Researcher: The site on the CdiI immunity protein domain-containing protein from Bacillaceae mixes acidic side chains, which are costly to strip of water, with aromatic rings that invite burial. How can an antibody Fv accommodate both?

The target sequence: MNDRDYIYEKLSDFLGGTFHQAMETQEKALHEFIEEAHKICIENTINYITAFLNSNLSTEKKEEFIEYYTDIYFPALKLAPLEWLEQTGETLKQALKNT

The starting design: VH: EVQLVQSGAEVKKPGASVKVSCKASGYTLSSYPMHWVRQAPGQGLEWIGGIFARFELTFYRRKFQGRVTMTADTSTSTVYMELSSLRSEDTAVYYCAREMKKRRRTLDYWGQGTLVTVSS VL: DVQVTQSPSSLSASVGDRVTITCRSSQSLQTNGGYNYLSWYLHKPGKAPQLLIYEASKLQSGVPDRFSGSGSGTDFTLTISSLQPEDFATYYCQQIFTGPTTFGQGTKVEIK

Here is the predicted structure of the unmutated complex.
């Protein structure tokens, strides 16, 4: 019903299921998602990321959401959480092109 | 000590609505998602949805989409679940439950339950 | 949606018995990092449900160590090593891996 809330729910499932506390690195976790996920799942995830990035939450709340649902230590990446999510979306887009 | 205290039992007719409250104490309500789970007589547990007040975000199971509304009042540390267009199969005990920190949809603290009876 | 099915639906046991309850998922609940997104709950009539086990095998704070969880992927087990009088209840597994979270149909553990 509420398309925004649906998008956030789906994004939270991707973030929490992929970038969890038992992952080795976020790069390896993302690579494994790409290797194992169906093409349509990757396409949908790109759409959820894009919609989230364009949503009307403040930058601060978007970054808090990303930090809540991932176990990534962003200072070690030298990336803000939003920058990381943008790059993650681009990596997924490239993965689809290569399949 | 974390505690979730729910409003009292309700008796409703088919087609009516019910609004159940869940008052949280011992933590900051908006910092954890709050979920709603029900149990119909003789049945198991069924997840309805949840609310993450910090992000003004609600998650509803598809089966309840359009009939359920969850809201939060952070000034009173209270979450509400409203279910409309009630039917006899909505008769159940309704529980609020808090999501464990960073354990998506794992529910570590539960309210005492609210019986909602829908009878014609 | 992911479905989880418990076995048995009910059992009768005596204090001191070892009790085993199984939960089978329609798809793997295991992440790439080896996490299994399955929880176990205890529920007594008139009481709030209680979290026992999370991530398939981790014991919640305050839960006695006679409770243990095991399994991975699609097959999971809750074990009560020596049943106590307060353990007569209905037990539920819950998957939280993806989509709407779903619970098993429950296993009622009754006193013999």
């Amino acid at each position: 019903m509420n398309d925004r809330d649906y998008i956030y729910e789906k994004l939270s499932d991707f973030l929490g299921g992929t970038f969890h506390q038992a992952m080795e690195t976020q790069e390896k976790a993302l690579h494994e998602f790409i290797e194992e996920a169906h093409k349509i799942c990757i396409e949908n995830t790109i759409n959820y990321i894009t919609a989230f990035l364009n949503s009307n939450l403040s930058t601060e709340k978007k970054e808090e959401f990303i930090e809540y649902y991932t176990d990534i230590y962003f200072p070690a990446l030298k990336l803000a959480p939003l920058e990381w999510l943008e790059q993650t979306g681009e990596t997924l887009k490239q993965a689809l092109k290569n399949t | 000590e974390v505690q979730l205290v729910q409003s009292g039992a309700e008796v409703k007719k088919p087609g009516a609505s019910v609004k159940v409250s869940c008052k949280a104490s011992g933590y900051t309500l908006s910092s954890y998602p709050m979920h709603w789970v029900r149990q119909a007589p003789g049945q198991g547990l069924e997840w309805i949805g949840g609310i993450f007040a910090r992000f003004e975000l609600t998650f509803y199971r598809r089966k309840f989409q359009g009939r359920v509304t969850m809201t939060a009042d952070t000034s009173t540390s209270t979450v509400y679940m409203e279910l409309s267009s009630l039917r006899s199969e909505d008769t159940a005990v309704y529980y609020c439950a808090r999501e464990m920190k960073k354990r998506r949809r794992t529910l570590d603290y539960w309210g005492q339950g609210t019986l909602v009876t829908v009878s014609s | 949606d992911v479905q989880v099915t418990q076995s048995p639906s009910s059992l009768s046991a005596s204090v001191g018995d070892r009790v085993t309850i199984t939960c089978r998922s329609s798809q793997s609940l295991q992440t790439n990092g080896g996490y299994n997104y399955l929880s176990w709950y205890l529920h007594k009539p008139g009481k709030a449900p209680q979290l026992l086990i999370y991530e398939a095998s981790k014991l919640q704070s305050g839960v006695p160590d006679r409770f243990s969880g095991s399994g991975s992927g699609t097959d999971f087990t809750l074990t009560i090593s020596s049943l106590q009088p307060e353990d007569f209840a209905t037990y539920y597994c819950q998957q939280i891996f993806t989509g709407p979270t779903t619970f098993g149909q429950g296993t009622k553990v009754e006193i013999k």

Modeller: All structures and binding outcomes here are computed predictions, not assay measurements. Binder residues carry HC or LC for heavy or light chain, and unprefixed residues are the target's. Numbering runs sequentially along each chain.

Researcher: What does LC Gly33Leu + LC Tyr35Asn do?

Modeller: It is expected to reduce affinity. In CDR-L1, LC Tyr35 rests against the target's His20 and Ala22, which LC Gly33 only grazes. The candidate cannot be placed reliably, so its contacts are unknown.

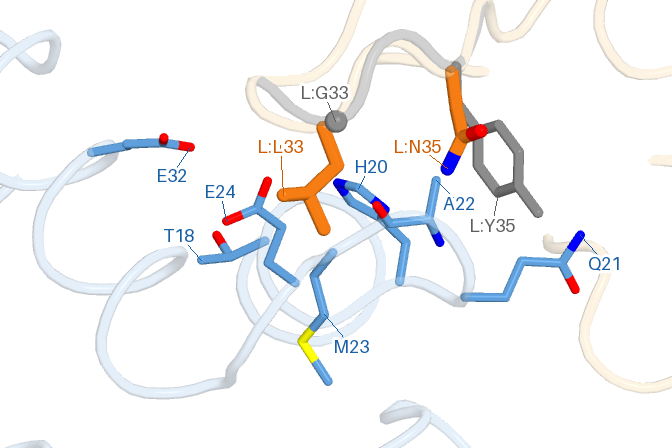
LC Gly33Leu + LC Tyr35Asn overlaid on the earlier pose near His20 and Ala22, with old side chains gray, new ones orange and target residues blue. Throughout, dashed lines are the polar contacts of just the one model drawn; the discussion ignores those that don't recur across predictions.

Researcher: And HC Pro33Val + HC Phe52Leu?

Modeller: Computed binding goes down sharply. HC Phe52 in CDR-H2 lies against Tyr68 and Tyr69, while HC Pro33 in CDR-H1 brushes them. Lost aromatic packing or altered loop shape could be responsible, but the new pose is uncertain.

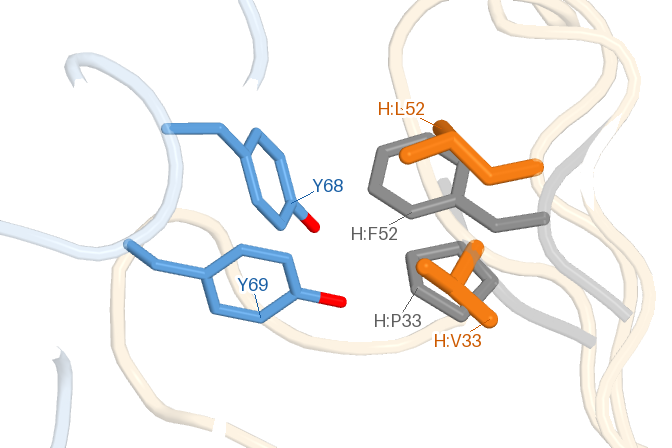
HC Pro33Val + HC Phe52Leu beside Tyr68 and Tyr69.

Researcher: How about HC Arg103Lys + LC Asn32Asp?

Modeller: The pair is predicted to be neutral and is not kept. In CDR-H3, lysine preserves arginine's hydrogen bond to Gln21. LC Asp32 still touches Glu32 and adds a hydrogen bond to the Phe33 backbone, perhaps offsetting repulsion between the two acids.

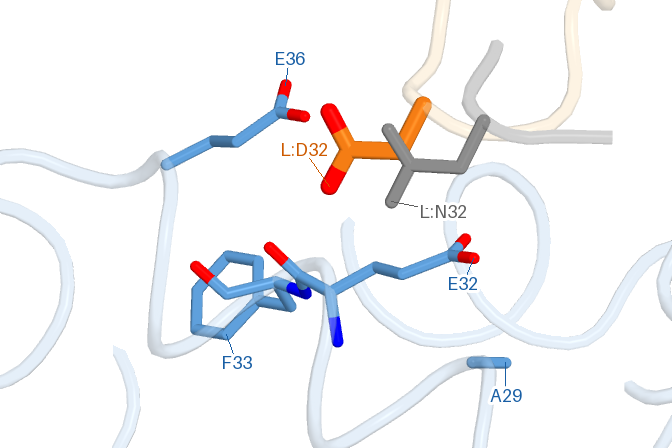
LC Asn32Asp near Glu32 and Phe33.

Researcher: What happens with HC Glu99Met + LC Tyr37Trp?

Modeller: It is predicted to impair binding severely. HC Glu99 in CDR-H3 hydrogen-bonds to Tyr68, and LC Tyr37 in CDR-L1 to the Gly16 backbone. Both bonding groups disappear, but no dependable pose emerges and neither edit can be singled out.

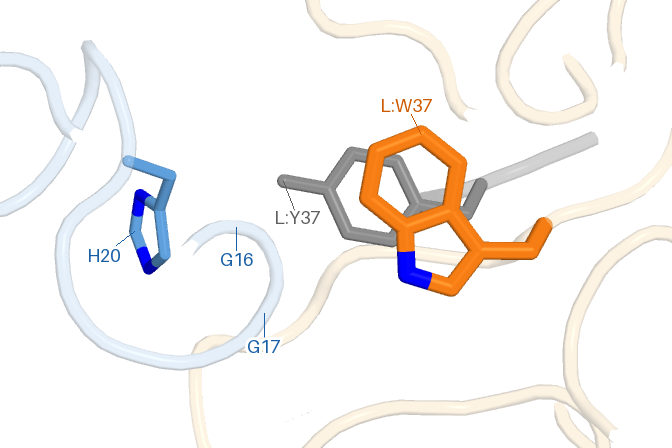
LC Tyr37Trp beside Gly16, Gly17 and His20.

Researcher: And HC Arg104Pro?

Modeller: That is predicted to diminish binding. This CDR-H3 arginine forms a salt bridge with Asp13. The new contacts are unclear, but proline removes the charge and restricts the backbone, and either could matter.

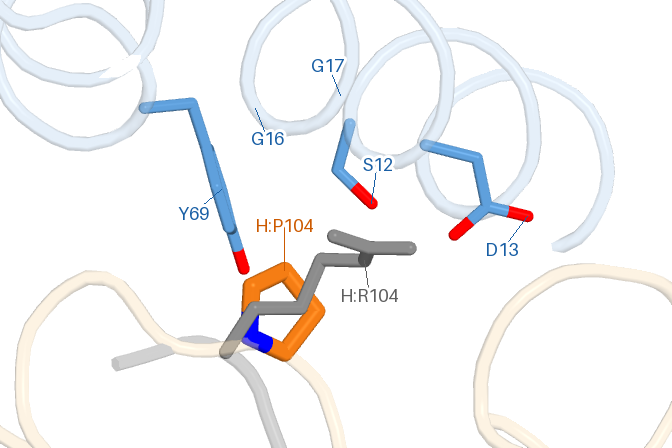
HC Arg104Pro near Asp13, Gly16 and Tyr69.

Researcher: What about LC Tyr35Asn alone?

Modeller: Computed binding holds steady, so the working design stays. Asparagine barely reaches His20 and Ala22. Elsewhere, HC Lys102 gains a hydrogen bond to the Glu67 backbone and HC Arg105 loses its Asp13 salt bridge. The ring seems dispensable, implicating LC Gly33Leu, alone or in combination, in the earlier decline.

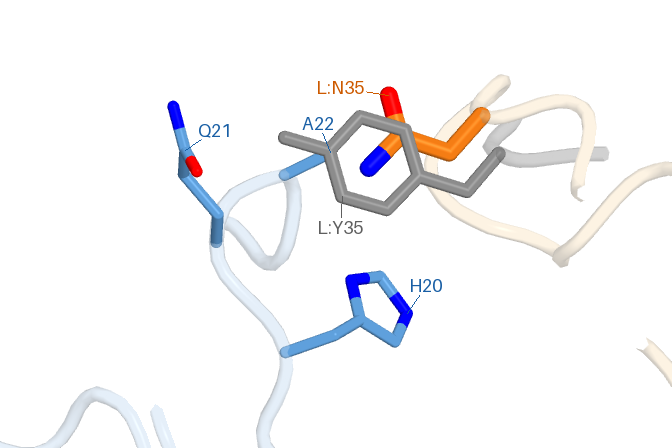
LC Tyr35Asn beside His20, Gln21 and Ala22.

Researcher: How does HC Phe52Leu + LC Gly99Tyr fare?

Modeller: It is predicted to be strongly deleterious. The ring against Tyr68 and Tyr69 goes, while a bulky one replaces a CDR-L3 glycine that skims Asp13. Without a trustworthy pose, lost packing and crowding remain guesses.

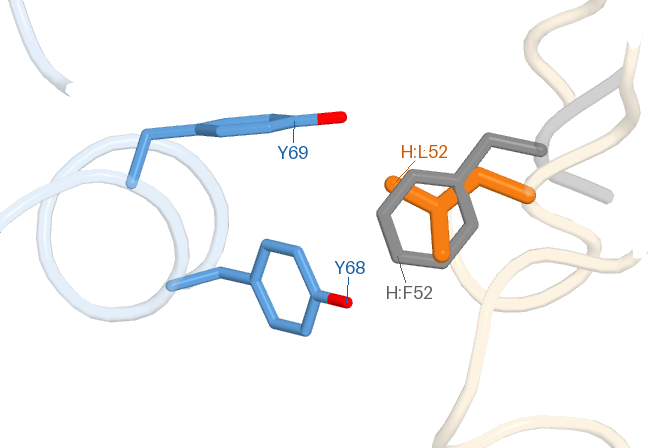
HC Phe52Leu beside Tyr68 and Tyr69.

Researcher: And HC Phe52Trp + HC Phe55Leu?

Modeller: Computed binding goes down. These CDR-H2 phenylalanines cover one helical patch, HC Phe52 on the tyrosine pair and HC Phe55 on Lys61, Glu64 and Phe65. Resizing them may spoil the fit, though the candidate's placement is unresolved.

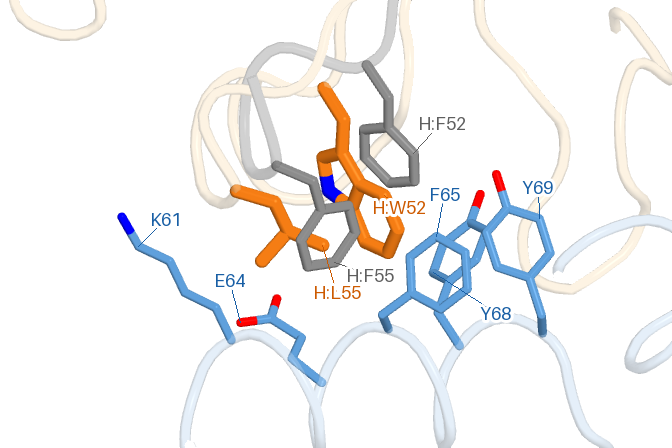
HC Phe52Trp + HC Phe55Leu near Phe65, Tyr68 and Tyr69.

Researcher: What does HC Phe55Ile do?

Modeller: It is expected to reduce affinity. Its contacts cannot be assigned, but a branched side chain probably covers Lys61, Glu64 and Phe65 less well than a flat ring. Hydrophobicity alone seems insufficient.

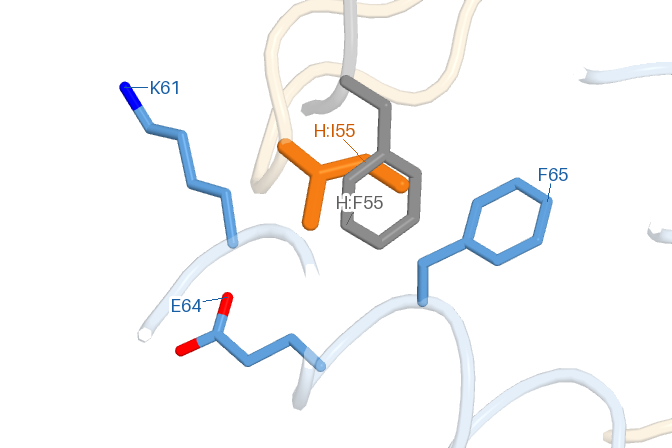
HC Phe55Ile beside Lys61, Glu64 and Phe65.

Researcher: How about LC Gly99Ser?

Modeller: It is predicted to boost binding greatly, and this candidate becomes the working design. Where glycine hardly meets Asp13, serine touches Glu9 and hydrogen-bonds to it. A small hydroxyl donor suits a carboxylate, which plausibly explains the gain. HC Arg54 also gains a salt bridge to Glu60 and settles against Lys61, despite their like charges.

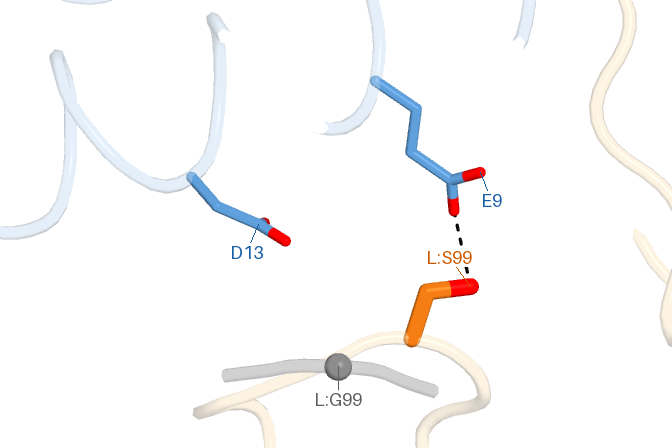
LC Gly99Ser near Glu9 and Asp13.

Researcher: And HC Arg54Ser + LC Ser99Pro?

Modeller: Computed binding goes down steeply. In CDR-H2, HC Ser54 trades salt bridges with Glu60 and Glu64 for a hydrogen bond to Lys61. LC Pro99 touches Asp13 but gives up the Glu9 bond, and LC Asn32 loses a backbone hydrogen bond to His20. Both edits remove partners for acids, so either may contribute.

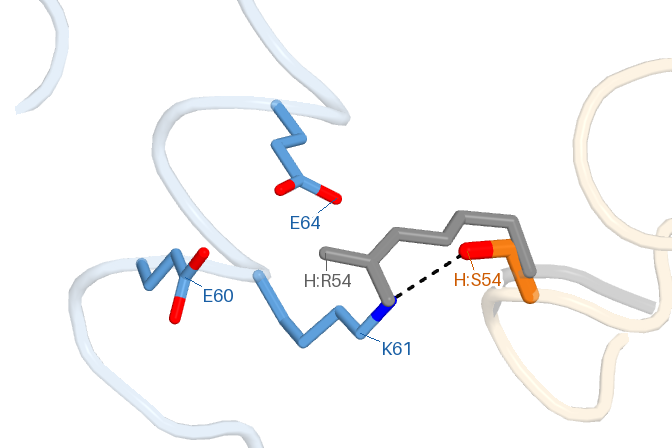
HC Arg54Ser beside Glu60, Lys61 and Glu64.

Researcher: What happens with HC Asp108Pro + LC Thr98Ile?

Modeller: The pair is expected to enhance affinity, and both join the working design. Neither original residue contacts the target steadily, nor does HC Pro108 in CDR-H3, while LC Ile98 in CDR-L3 only grazes Lys10 and Asp13. Direct contacts thus explain little. Elsewhere, HC Tyr32 now meets Tyr68, HC Arg105 hydrogen-bonds to Ser12, and the LC Ser99 backbone bonds to Asp13, suggesting that the loops settle differently.

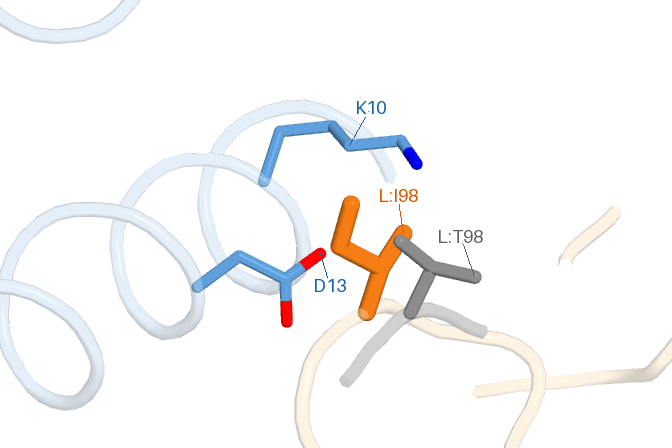
LC Thr98Ile near Lys10 and Asp13.

Researcher: How does HC Tyr32Leu + HC Arg105Tyr fare?

Modeller: It is predicted to diminish binding greatly. HC Leu32 in CDR-H1 keeps contact with Tyr68. In CDR-H3, HC Tyr105 loses arginine's Ser12 hydrogen bond and Asp13 salt bridge, merely skimming Glu9 and Asp13. New contacts from HC Lys102 and HC Arg104 apparently cannot compensate.

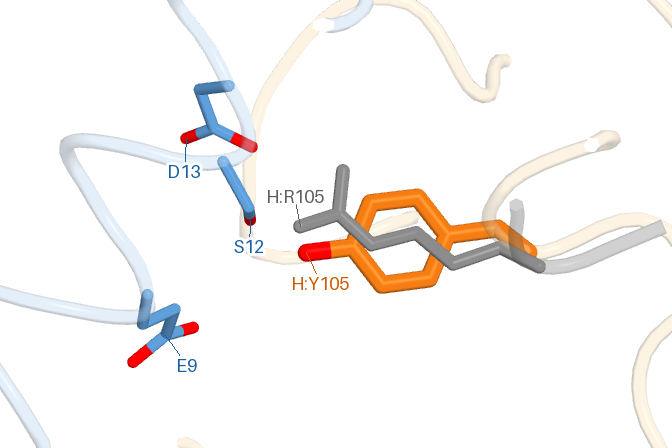
HC Arg105Tyr beside Glu9, Ser12 and Asp13.

Researcher: And HC Ser31Thr + LC Tyr35Phe?

Modeller: Expected affinity is essentially unchanged, and neither edit is kept. Serine and threonine in CDR-H1 both just brush Tyr68. LC Phe35 still covers His20 and Ala22 but loses the Gln21 hydrogen bond, which appears to matter little.

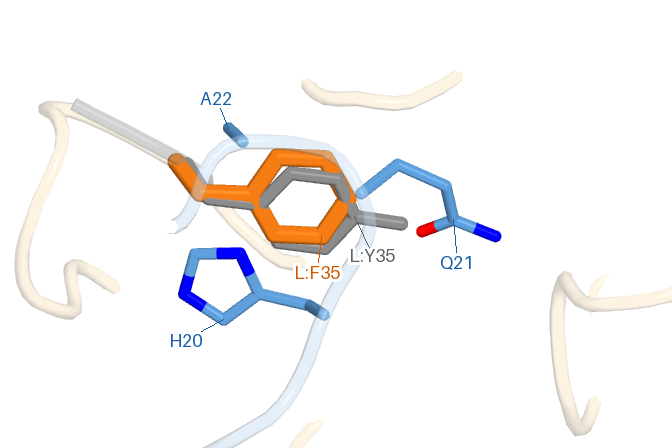
LC Tyr35Phe beside His20, Gln21 and Ala22.

Researcher: What about HC Arg105Tyr alone?

Modeller: It is predicted to impair binding. The Ser12 and Asp13 bonds vanish again, suggesting that this acidic spot prefers a cation. The paired candidate falls further, so HC Tyr32Leu probably adds a cost despite retaining its contact.

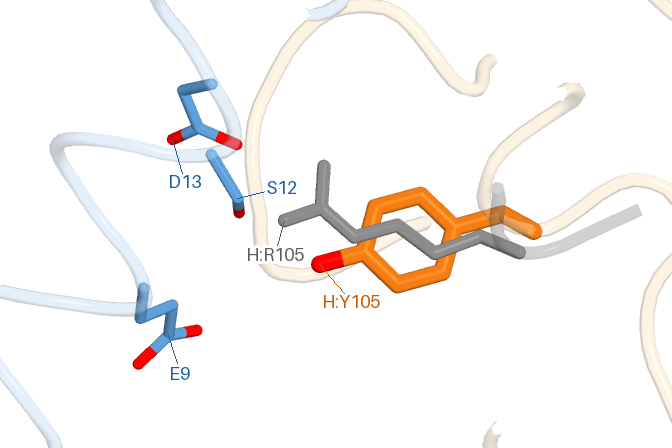
HC Arg105Tyr near Glu9, Ser12 and Asp13.

Researcher: What does LC Asn32Lys do?

Modeller: It is predicted to be neutral, leaving the working design unchanged. This CDR-L1 asparagine hydrogen-bonds to His20 and the Thr18 backbone, whereas lysine lies along Glu32 and Glu36. Attraction to those acids may balance the lost bonds.

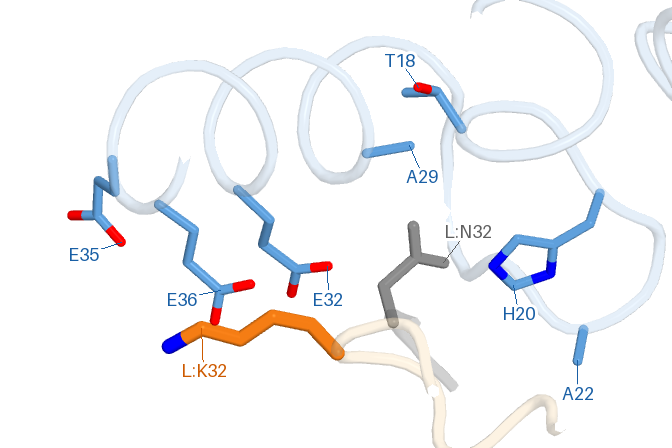
LC Asn32Lys near Thr18, His20, Glu32 and Glu36.

Researcher: And HC Glu99Trp?

Modeller: It is expected to reduce affinity drastically. Glutamate accepts a hydrogen bond from Tyr68, a role the bulky indole cannot readily fill. No reliable pose is available, but the earlier methionine candidate also fits a need for this acceptor.

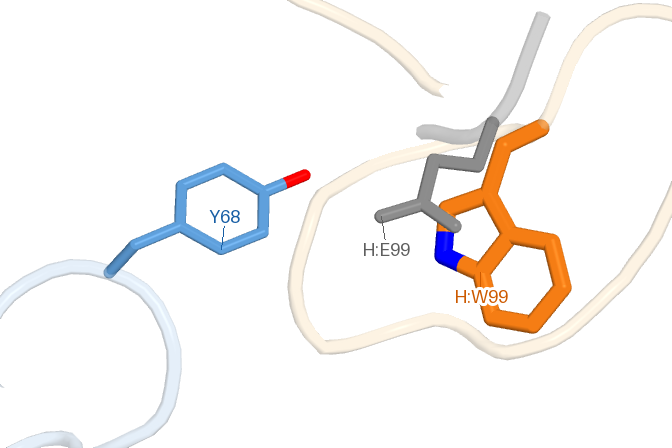
HC Glu99Trp beside Tyr68.

Researcher: Which design comes out best overall?

Modeller: The one carrying LC Gly99Ser + HC Asp108Pro + LC Thr98Ile. It is predicted to bind far better than the start, with a confidently modelled interface.

Its sequence: VH: EVQLVQSGAEVKKPGASVKVSCKASGYTLSSYPMHWVRQAPGQGLEWIGGIFARFELTFYRRKFQGRVTMTADTSTSTVYMELSSLRSEDTAVYYCAREMKKRRRTLPYWGQGTLVTVSS VL: DVQVTQSPSSLSASVGDRVTITCRSSQSLQTNGGYNYLSWYLHKPGKAPQLLIYEASKLQSGVPDRFSGSGSGTDFTLTISSLQPEDFATYYCQQIFISPTTFGQGTKVEIK

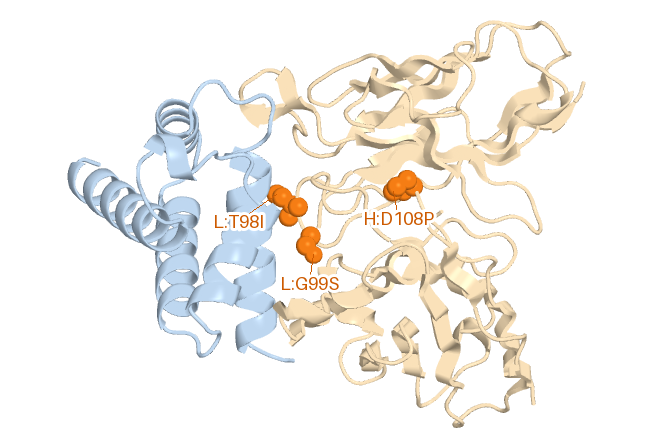
The whole final complex, with the target pale blue, the binder pale orange and side chains that differ from the start as orange spheres.

Researcher: So what does this target want from a binder?

Modeller: Along the acidic helix, the predictions favor cations and hydrogen-bond donors: HC Arg104 and HC Arg105 at Asp13, and the small LC Ser99 at Glu9. On the aromatic patch, they favor HC Phe55 against Phe65 and HC Glu99 as an acceptor for Tyr68. Paired edits give less direct support for keeping the ring of HC Phe52, the charge of HC Arg54 and the hydroxyl of LC Tyr37, and they support HC Pro108 and LC Ile98 only as a combination.

LC positions 32 and 35 tolerate several side chains without a predicted gain. The predictions argue against removing the arginines facing Asp13, exchanging the CDR-H2 rings for aliphatic groups, or putting hydrophobic bulk in place of HC Glu99.